# Designing a minibinder against RecJ

How does a small protein grip a surface that is part grease and part charge? The site in question lies on RecJ, a bacterial exonuclease specific for single-stranded DNA. Its helices expose aromatic and aliphatic side chains, with charged residues close by, so a partner has to cover the nonpolar ones without stranding the charges away from water.

Every structure and binding outcome here came from a model, and none was measured.

The target sequence, possibly a single domain: MTLQMLHKEYRVDKTRIGFIKFIFEAYEGIAVVTTLDARTGHVRFAIAPDQVEEAFQIIADLKKDVEFHAL

The starting binder, of 94 residues: HHEPLRTVVEVPGGRLYIYRIPMPGHVLNQREHEELRRKIREEFGDKVEVSLDEKSRVVVTVTVLSDDFNVRFAALKRVLAVVFAVLEEIEARR

The predicted pose of the binder on its target:
């Protein structure tokens, strides 16, 4: 079992990056969302290793409003 | 465990978007919860509910009747800005 953050990258609709960040900021302690390239919608999730299931549940809920393309 | 971030309910007048936003970094006792609920009710009325989960962590529920995402996101930002401000005040008194 690793204690390091799990990194996952996606391309998302760039107009929804702010909403994604807002949601994960409210949850606190699940994941940090970093914008790698705002023009293309490239984001990275740094997910706490003990919160991986929760993070993907939140992402699944966000997919109802936001298209995510795994990179 | 899975409780959805967003629920959509068909109602007369359109679609009602119900957002459930847990704030697990914030644990309140009953008195603190009542203060937060009162202040949020004063600001937003029936559209916003503040509850505690089974571990006494804050959950904010925001109801918006709009199919416009930007309207919904603006509402969420306004609500959480006020909730955070009140929480900061409550927690500073500890």
């Amino acid at each position: 079992m690793t204690l390091q953050m799990l990194h996952k990258e996606y391309r998302v609709d760039k107009t929804r990056i702010g909403f994604i960040k807002f949601i994960f900021e409210a949850y606190e302690g699940i994941a940090v969302v970093t914008t790698l390239d705002a023009r293309t919608g490239h984001v990275r999730f740094a997910i706490a290793p003990d919160q991986v299931e929760e993070a993907f549940q939140i992402i699944a809920d966000l997919k109802k409003d936001v298209e995510f393309h795994a990179l | 465990h899975h409780e959805p971030l967003r629920t959509v309910v068909e109602v007369p007048g359109g679609r009602l978007y119900i957002y459930r936003i847990p704030m697990p970094g914030h644990v309140l006792n009953q008195r603190e919860h009542e203060e937060l609920r009162r202040k949020i009710r004063e600001e937003f009325g029936d559209k916003v509910e503040v509850s505690l989960d089974e571990k006494s962590r804050v959950v904010v529920t925001v109801t918006v009747l709009s199919d416009d995402f930007n309207v919904r996101f603006a509402a969420l930002k306004r609500v959480l800005a006020v909730v955070f401000a009140v929480l900061e005040e409550i927690e500073a008194r500890r």

A script chose the swaps, each time altering the best design so far, which we will call the working design. All swaps were in the binder, and residues belong to the binder unless identified as the target's.

## R to K at position 6, R to K at 72, L to M at 76

We began at two places. R6 and R72 both formed salt bridges with target D65, R6 also touched target K64, and L76 lay against target F22. Against the target, these swaps made for a far worse predicted binder.

The model could not place it reliably. Lysine keeps the charge but lacks arginine's broad hydrogen-bonding group, which may have mattered, although methionine could also have been responsible.

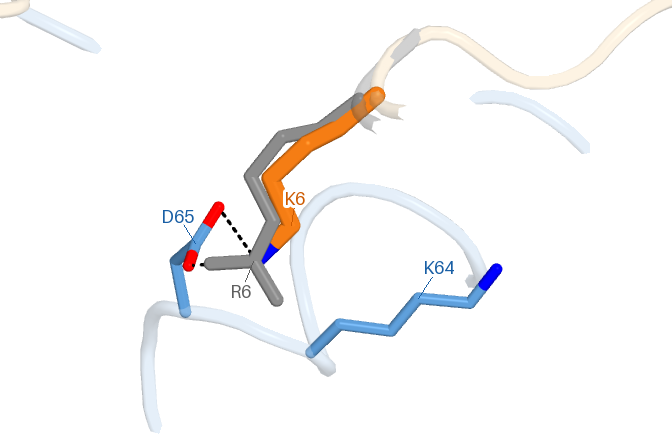
R to K at position 6 beside target K64 and D65, with the old side chain gray, the new one orange and target residues blue. Throughout, dashed lines are the polar contacts of just the one model drawn; the text counts only contacts that most of the models share.

## L to F at position 80

L80, on the binder's second helix, rested on target F22. With phenylalanine there, binding was expected to increase, and this became the working design.

F80 kept that contact, while I21 gained one with target I23 and R72 lost its salt bridge. The larger, flat ring probably covered the target's aromatic side chain better.

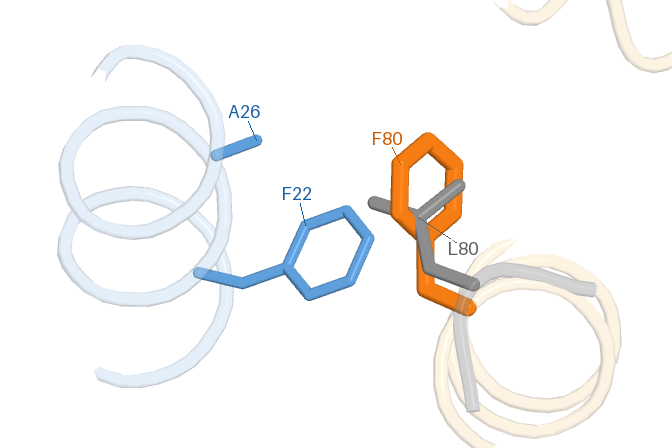
L to F at position 80, with target F22 and A26.

## G to R at position 25

G25, in a loop, only grazed target E28. All told, the arginine variant was predicted to bind about as well, and the working design stood.

R25 leaned on target E28 without forming a salt bridge. Opposite charges that are merely near each other may gain little on a wet surface.

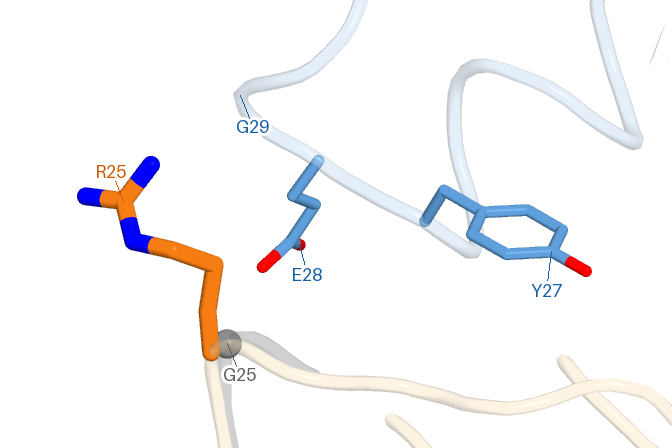
G to R at position 25, with target Y27, E28 and G29.

## F to W at position 69

F69, on the second helix, sat against target R16 and F19. Once tryptophan went in, the modelled interaction was badly undermined.

W69 touched the same residues, so the contacts did not explain the loss. Perhaps the double ring fitted awkwardly.

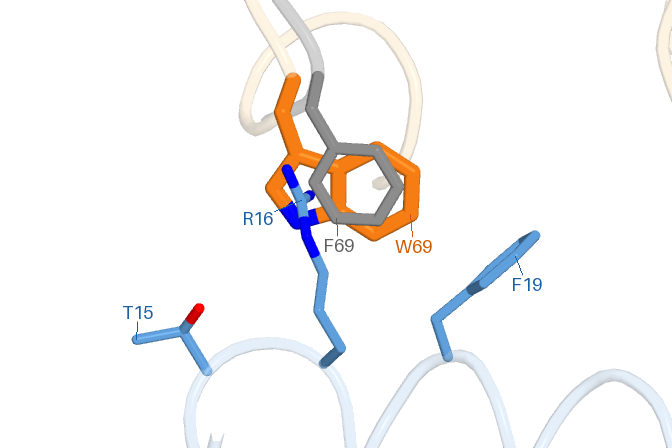
F to W at position 69, with target T15, R16 and F19.

## I to E at position 21, P to E at 24, F to K at 73

I21 touched target I23, P24 met target Y27, and F73 covered target G18, F19 and F22. Together, the swaps made for a much poorer binder in the prediction.

No dependable pose emerged. Three nonpolar contacts had been handed to charged groups, which are costly to strip of water.

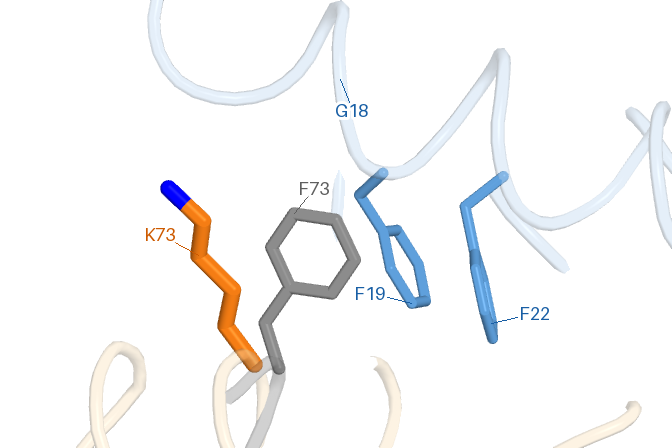
F to K at position 73, with target G18, F19 and F22, the variant laid onto the earlier pose.

## F to K at position 69

Here the ring lying against target R16 and F19 gave way to lysine. Binding was expected to fall far below that of the working design.

The pose became uncertain. Lysine presumably lost the ring's packing while bringing a positive charge near target R16.

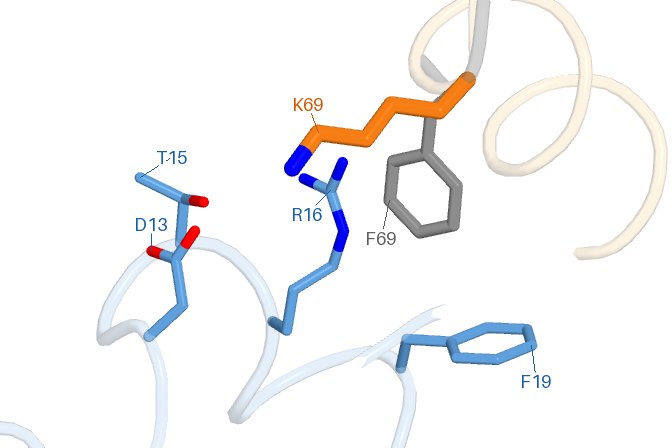
F to K at position 69, with target D13, T15, R16 and F19, the variant laid onto the earlier pose.

## P to W at position 24, F to K at 69, K to W at 77

P24 lay on target Y27, F69 on target R16 and F19, and K77 just brushed target F22. Overall, this variant was predicted to bind far more weakly.

The interface rearranged. W24 kept target Y27 and hydrogen-bonded backbone to backbone with target A26, W77 reached target G18 and F19, and K69 only grazed target D65. F73 and L76 both left target F22. The new contacts apparently could not compensate, and lysine at 69 had already been very costly alone.

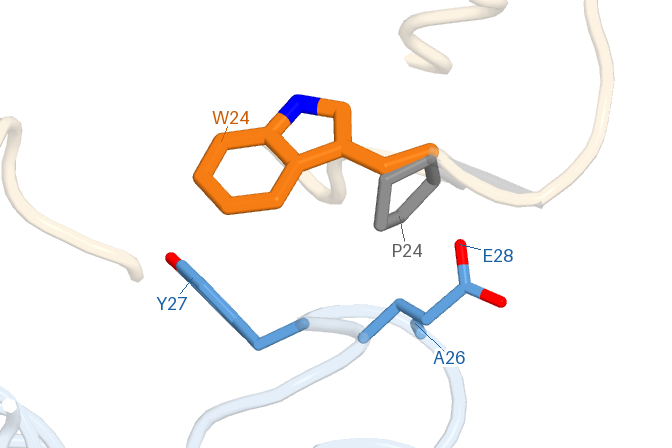
P to W at position 24, with target A26, Y27 and E28, the old binder laid onto the new pose.

## S to N at position 56, T to V at 61, F to L at 80

S56 and T61, on a strand, had no lasting contact with the target, while F80 lay on target F22. With these swaps made, the computed interaction was weakened.

L80 still met target F22, but I21 lost target I23. This mirrored the earlier gain from phenylalanine, although the strand swaps may have contributed.

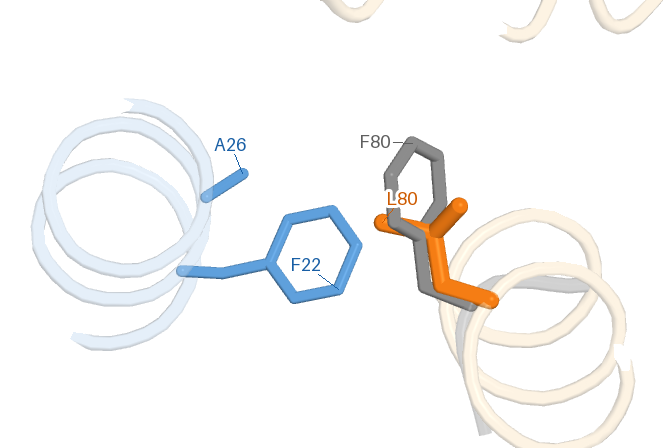
F to L at position 80, with target F22 and A26.

## H to R at position 26

H26, on the third strand, hydrogen-bonded to target E28. Arginine made for an essentially unchanged predicted binder, and the swap was not kept.

R26 formed a salt bridge with the same glutamate, seemingly trading one suitable polar contact for another.

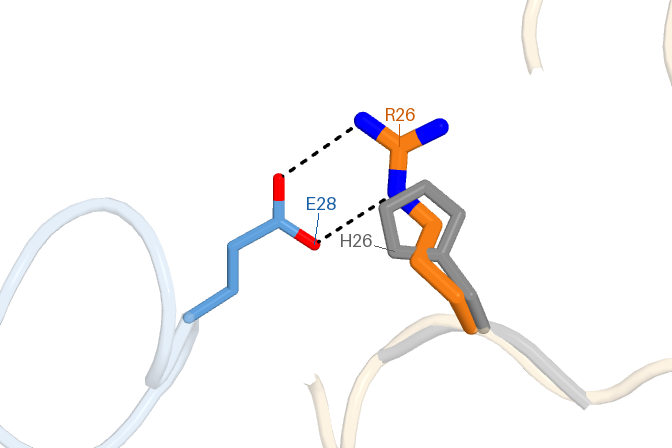
H to R at position 26, with target E28.

## R to Y at position 6, P to V at 24, R to H at 72

R6 paired with target D65 and P24 touched target Y27, while R72 no longer had a steady partner. For this variant, binding was expected to drop steeply.

The model found no convincing placement. Losing the charge at 6 was one plausible cause, and freeing the loop from proline's constraint was another.

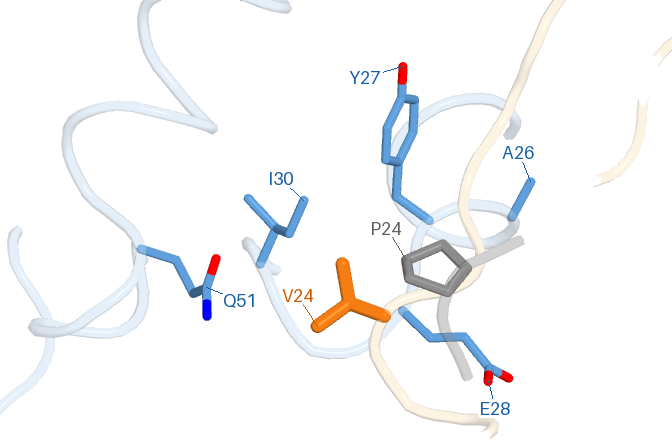
P to V at position 24, with target A26, Y27, E28, I30 and Q51.

## L to I at position 5, R to L at 6, F to I at 69

L5, in a loop, nestled against target I23, D61 and L62, its backbone hydrogen-bonding to that aspartate. R6 bridged to target D65, and F69 met target R16 and F19. All told, predicted binding was far weaker.

No pose could be trusted. The swaps altered two nonpolar shapes and removed a charge, and their effects could not be separated.

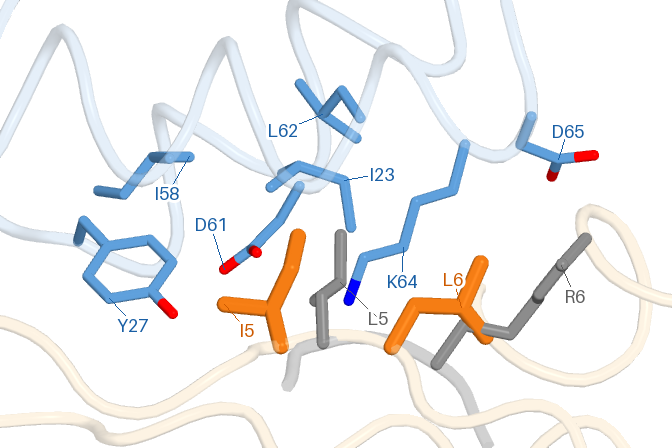
L to I at position 5 and R to L at 6, with target I23, Y27, I58, D61, L62, K64 and D65.

## H to D at position 2, R to M at 6, F to Y at 73

H2 hydrogen-bonded to target Q57 and D61, R6 paired with target D65, and F73 covered target G18, F19 and F22. After these swaps, the modelled interaction was severely undermined.

Placement was again unreliable. The binder had become more negative beside an acidic patch, and tyrosine added a hydroxyl at a nonpolar one. Either could have hurt.

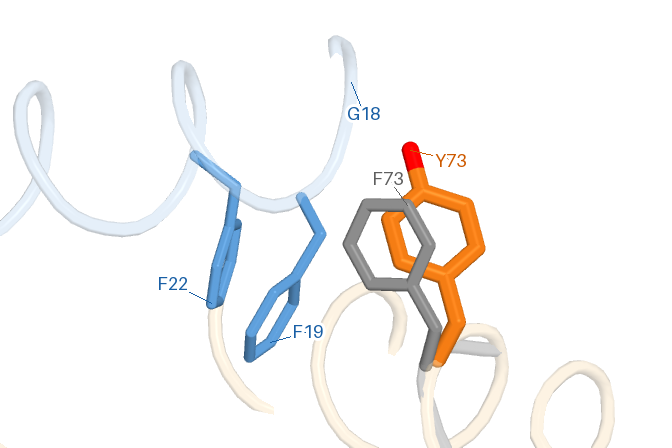
F to Y at position 73, with target G18, F19 and F22, the variant laid onto the earlier pose.

## P to T at position 22, H to R at 26, E to D at 49

P22, on the second strand, had rested on target Y27, H26 hydrogen-bonded to target E28, and E49 had no steady contact. The trio made for a better predicted binder and became the working design.

T22 only skimmed target A26 and Y27, and R26 bridged to target E28. I21 moved from target I23 to Y27, which also gained a backbone hydrogen bond with R20. Removing proline may have let the strand settle. Arginine alone had changed little, but no single swap could claim the gain.

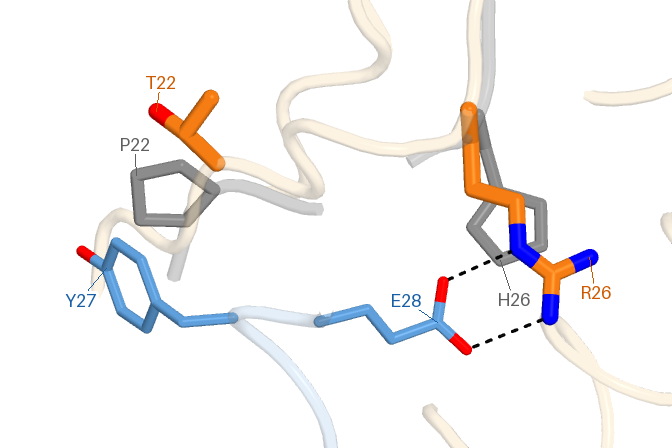
P to T at position 22 and H to R at 26, with target Y27 and E28.

## F to W at position 69, with T22, R26 and D49 present

F69 still lay against target R16 and F19. With tryptophan in this background, binding was expected to decrease sharply.

Once more the partners were unchanged, leaving the loss unexplained, though the repeat suggested a spot sensitive to ring shape.

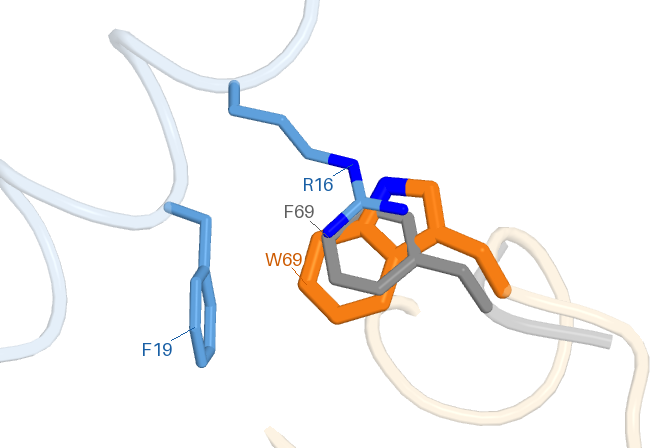
F to W at position 69, with target R16 and F19.

## R to F at position 26

R26 held the salt bridge to target E28. On balance, the phenylalanine variant bound far more weakly in the model.

F26 found no stable contact, although T22 now pressed on target Y27. Histidine and arginine could both donate hydrogen bonds to the carboxylate, and that was probably what phenylalanine lacked.

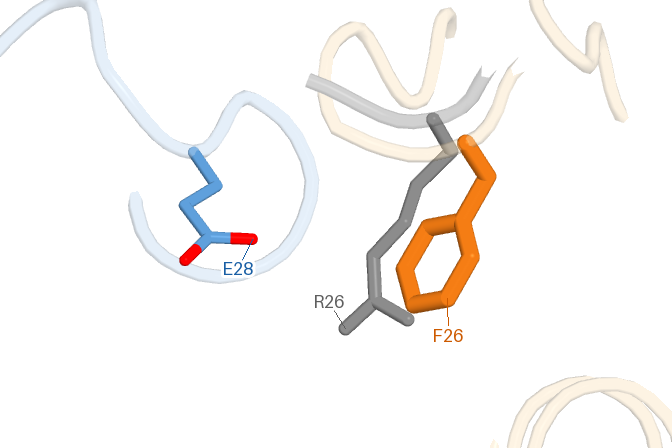
R to F at position 26, with target E28.

## L to K at position 5, R to H at 6, I to A at 21

L5 sat among target I23, D61 and L62, R6 bridged to target D65, and I21 touched target Y27. Once all three were replaced, the predicted interaction was greatly weakened.

The model settled on no pose, plausibly because two hydrophobic contacts and a charge pair were disturbed together.

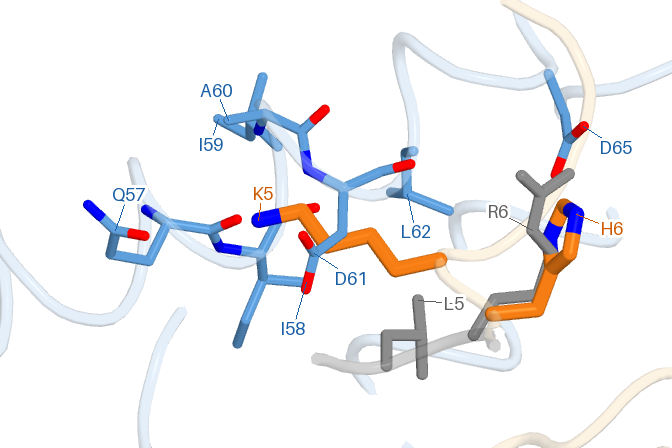
L to K at position 5 and R to H at 6, with target Q57, I58, I59, A60, D61, L62 and D65, the variant laid onto the earlier pose.

## L to E at position 5

This swap changed only the leucine against target I23, D61 and L62. Glutamate made for a far worse computed binder.

It had no credible pose. A carboxylate would suit neither the nonpolar neighbors nor the target's aspartate.

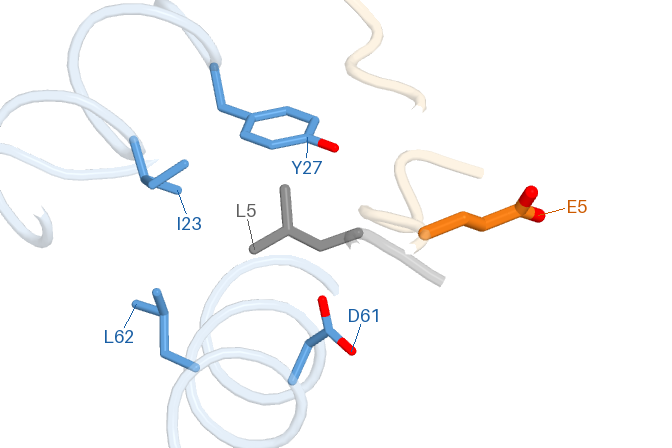
L to E at position 5, with target I23, Y27, D61 and L62.

## H to T at position 2, R to F at 20, G to D at 25

H2 touched target Q57 and hydrogen-bonded to target D61, R20 made a backbone hydrogen bond with target Y27, and G25 grazed target E28. Binding of this variant was expected to decline steeply.

F20 kept the backbone bond, but T2 lost hold of the target and D25 pressed against target E28. Repulsion and the lost histidine contacts were both likely contributors.

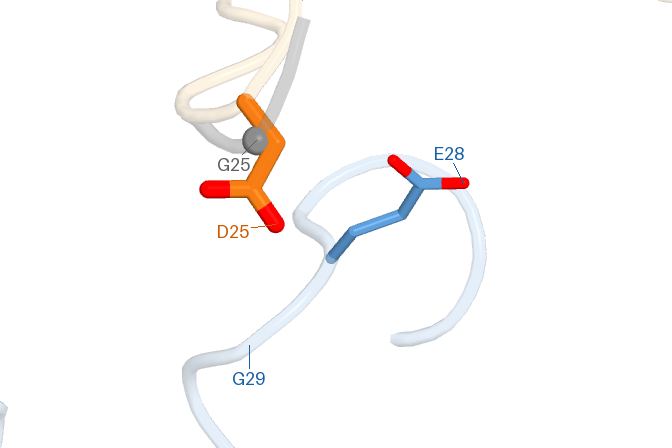
G to D at position 25, with target E28 and G29.

## P to R at position 24

P24 now lay against target Y27 and I30. All told, the arginine variant was predicted to bind more strongly, and it became the working design.

R24 kept both contacts, hydrogen-bonded to target Q51, and formed a backbone-to-backbone bond with target Y27. G25 gained a backbone hydrogen bond with target E28. Arginine probably offered a backbone NH, which proline lacks, along with a long stem for packing and a polar tip. Glutamate, tryptophan and valine also have that NH, but came only with other swaps, so its own worth stayed unclear.

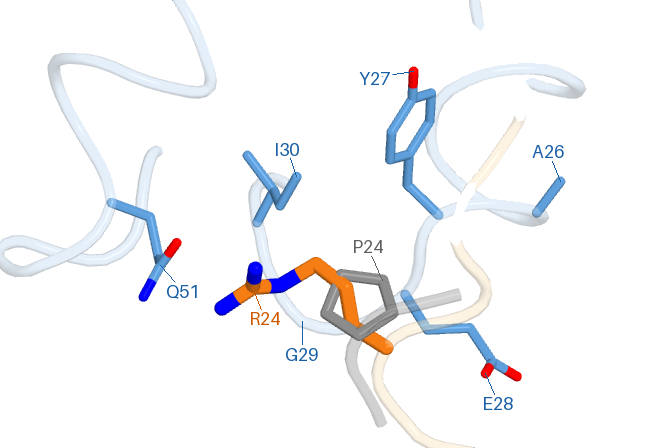
P to R at position 24, with target A26, Y27, E28, G29, I30 and Q51.

## What this target wants

That last design was the best overall, with a confidently modelled interface and far better predicted binding than the start. It carried P to T at position 22, P to R at 24, H to R at 26, E to D at 49 and L to F at 80.

Its sequence: HHEPLRTVVEVPGGRLYIYRITMRGRVLNQREHEELRRKIREEFGDKVDVSLDEKSRVVVTVTVLSDDFNVRFAALKRVFAVVFAVLEEIEARR

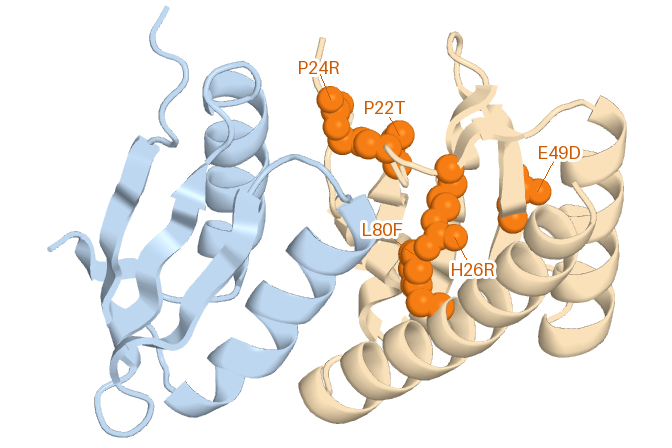
The final complex, with the target pale blue, the binder pale orange and side chains that differ from the start as orange spheres.

The predictions favored a nonpolar helical face over target F19 and F22, built from F69, F73, L76 and F80. Phenylalanine beat both tryptophan and lysine at 69, and leucine at 80. They also favored leucine at 5, against target I23 and L62.

Around these, they favored polar partners for the target's acids: a hydrogen-bond donor at 26 for target E28, H2 for target D61, and R6 for target D65, though positions 2 and 6 were never changed alone. Along target Y27 and E28, they favored backbone hydrogen bonds, packing from I21, and arginine at 24 reaching target Q51.

The things to avoid, by these predictions, were charges at the nonpolar contacts, a larger ring at 69, a purely hydrophobic residue at 26, and new acids beside target D61 or, less certainly, target E28.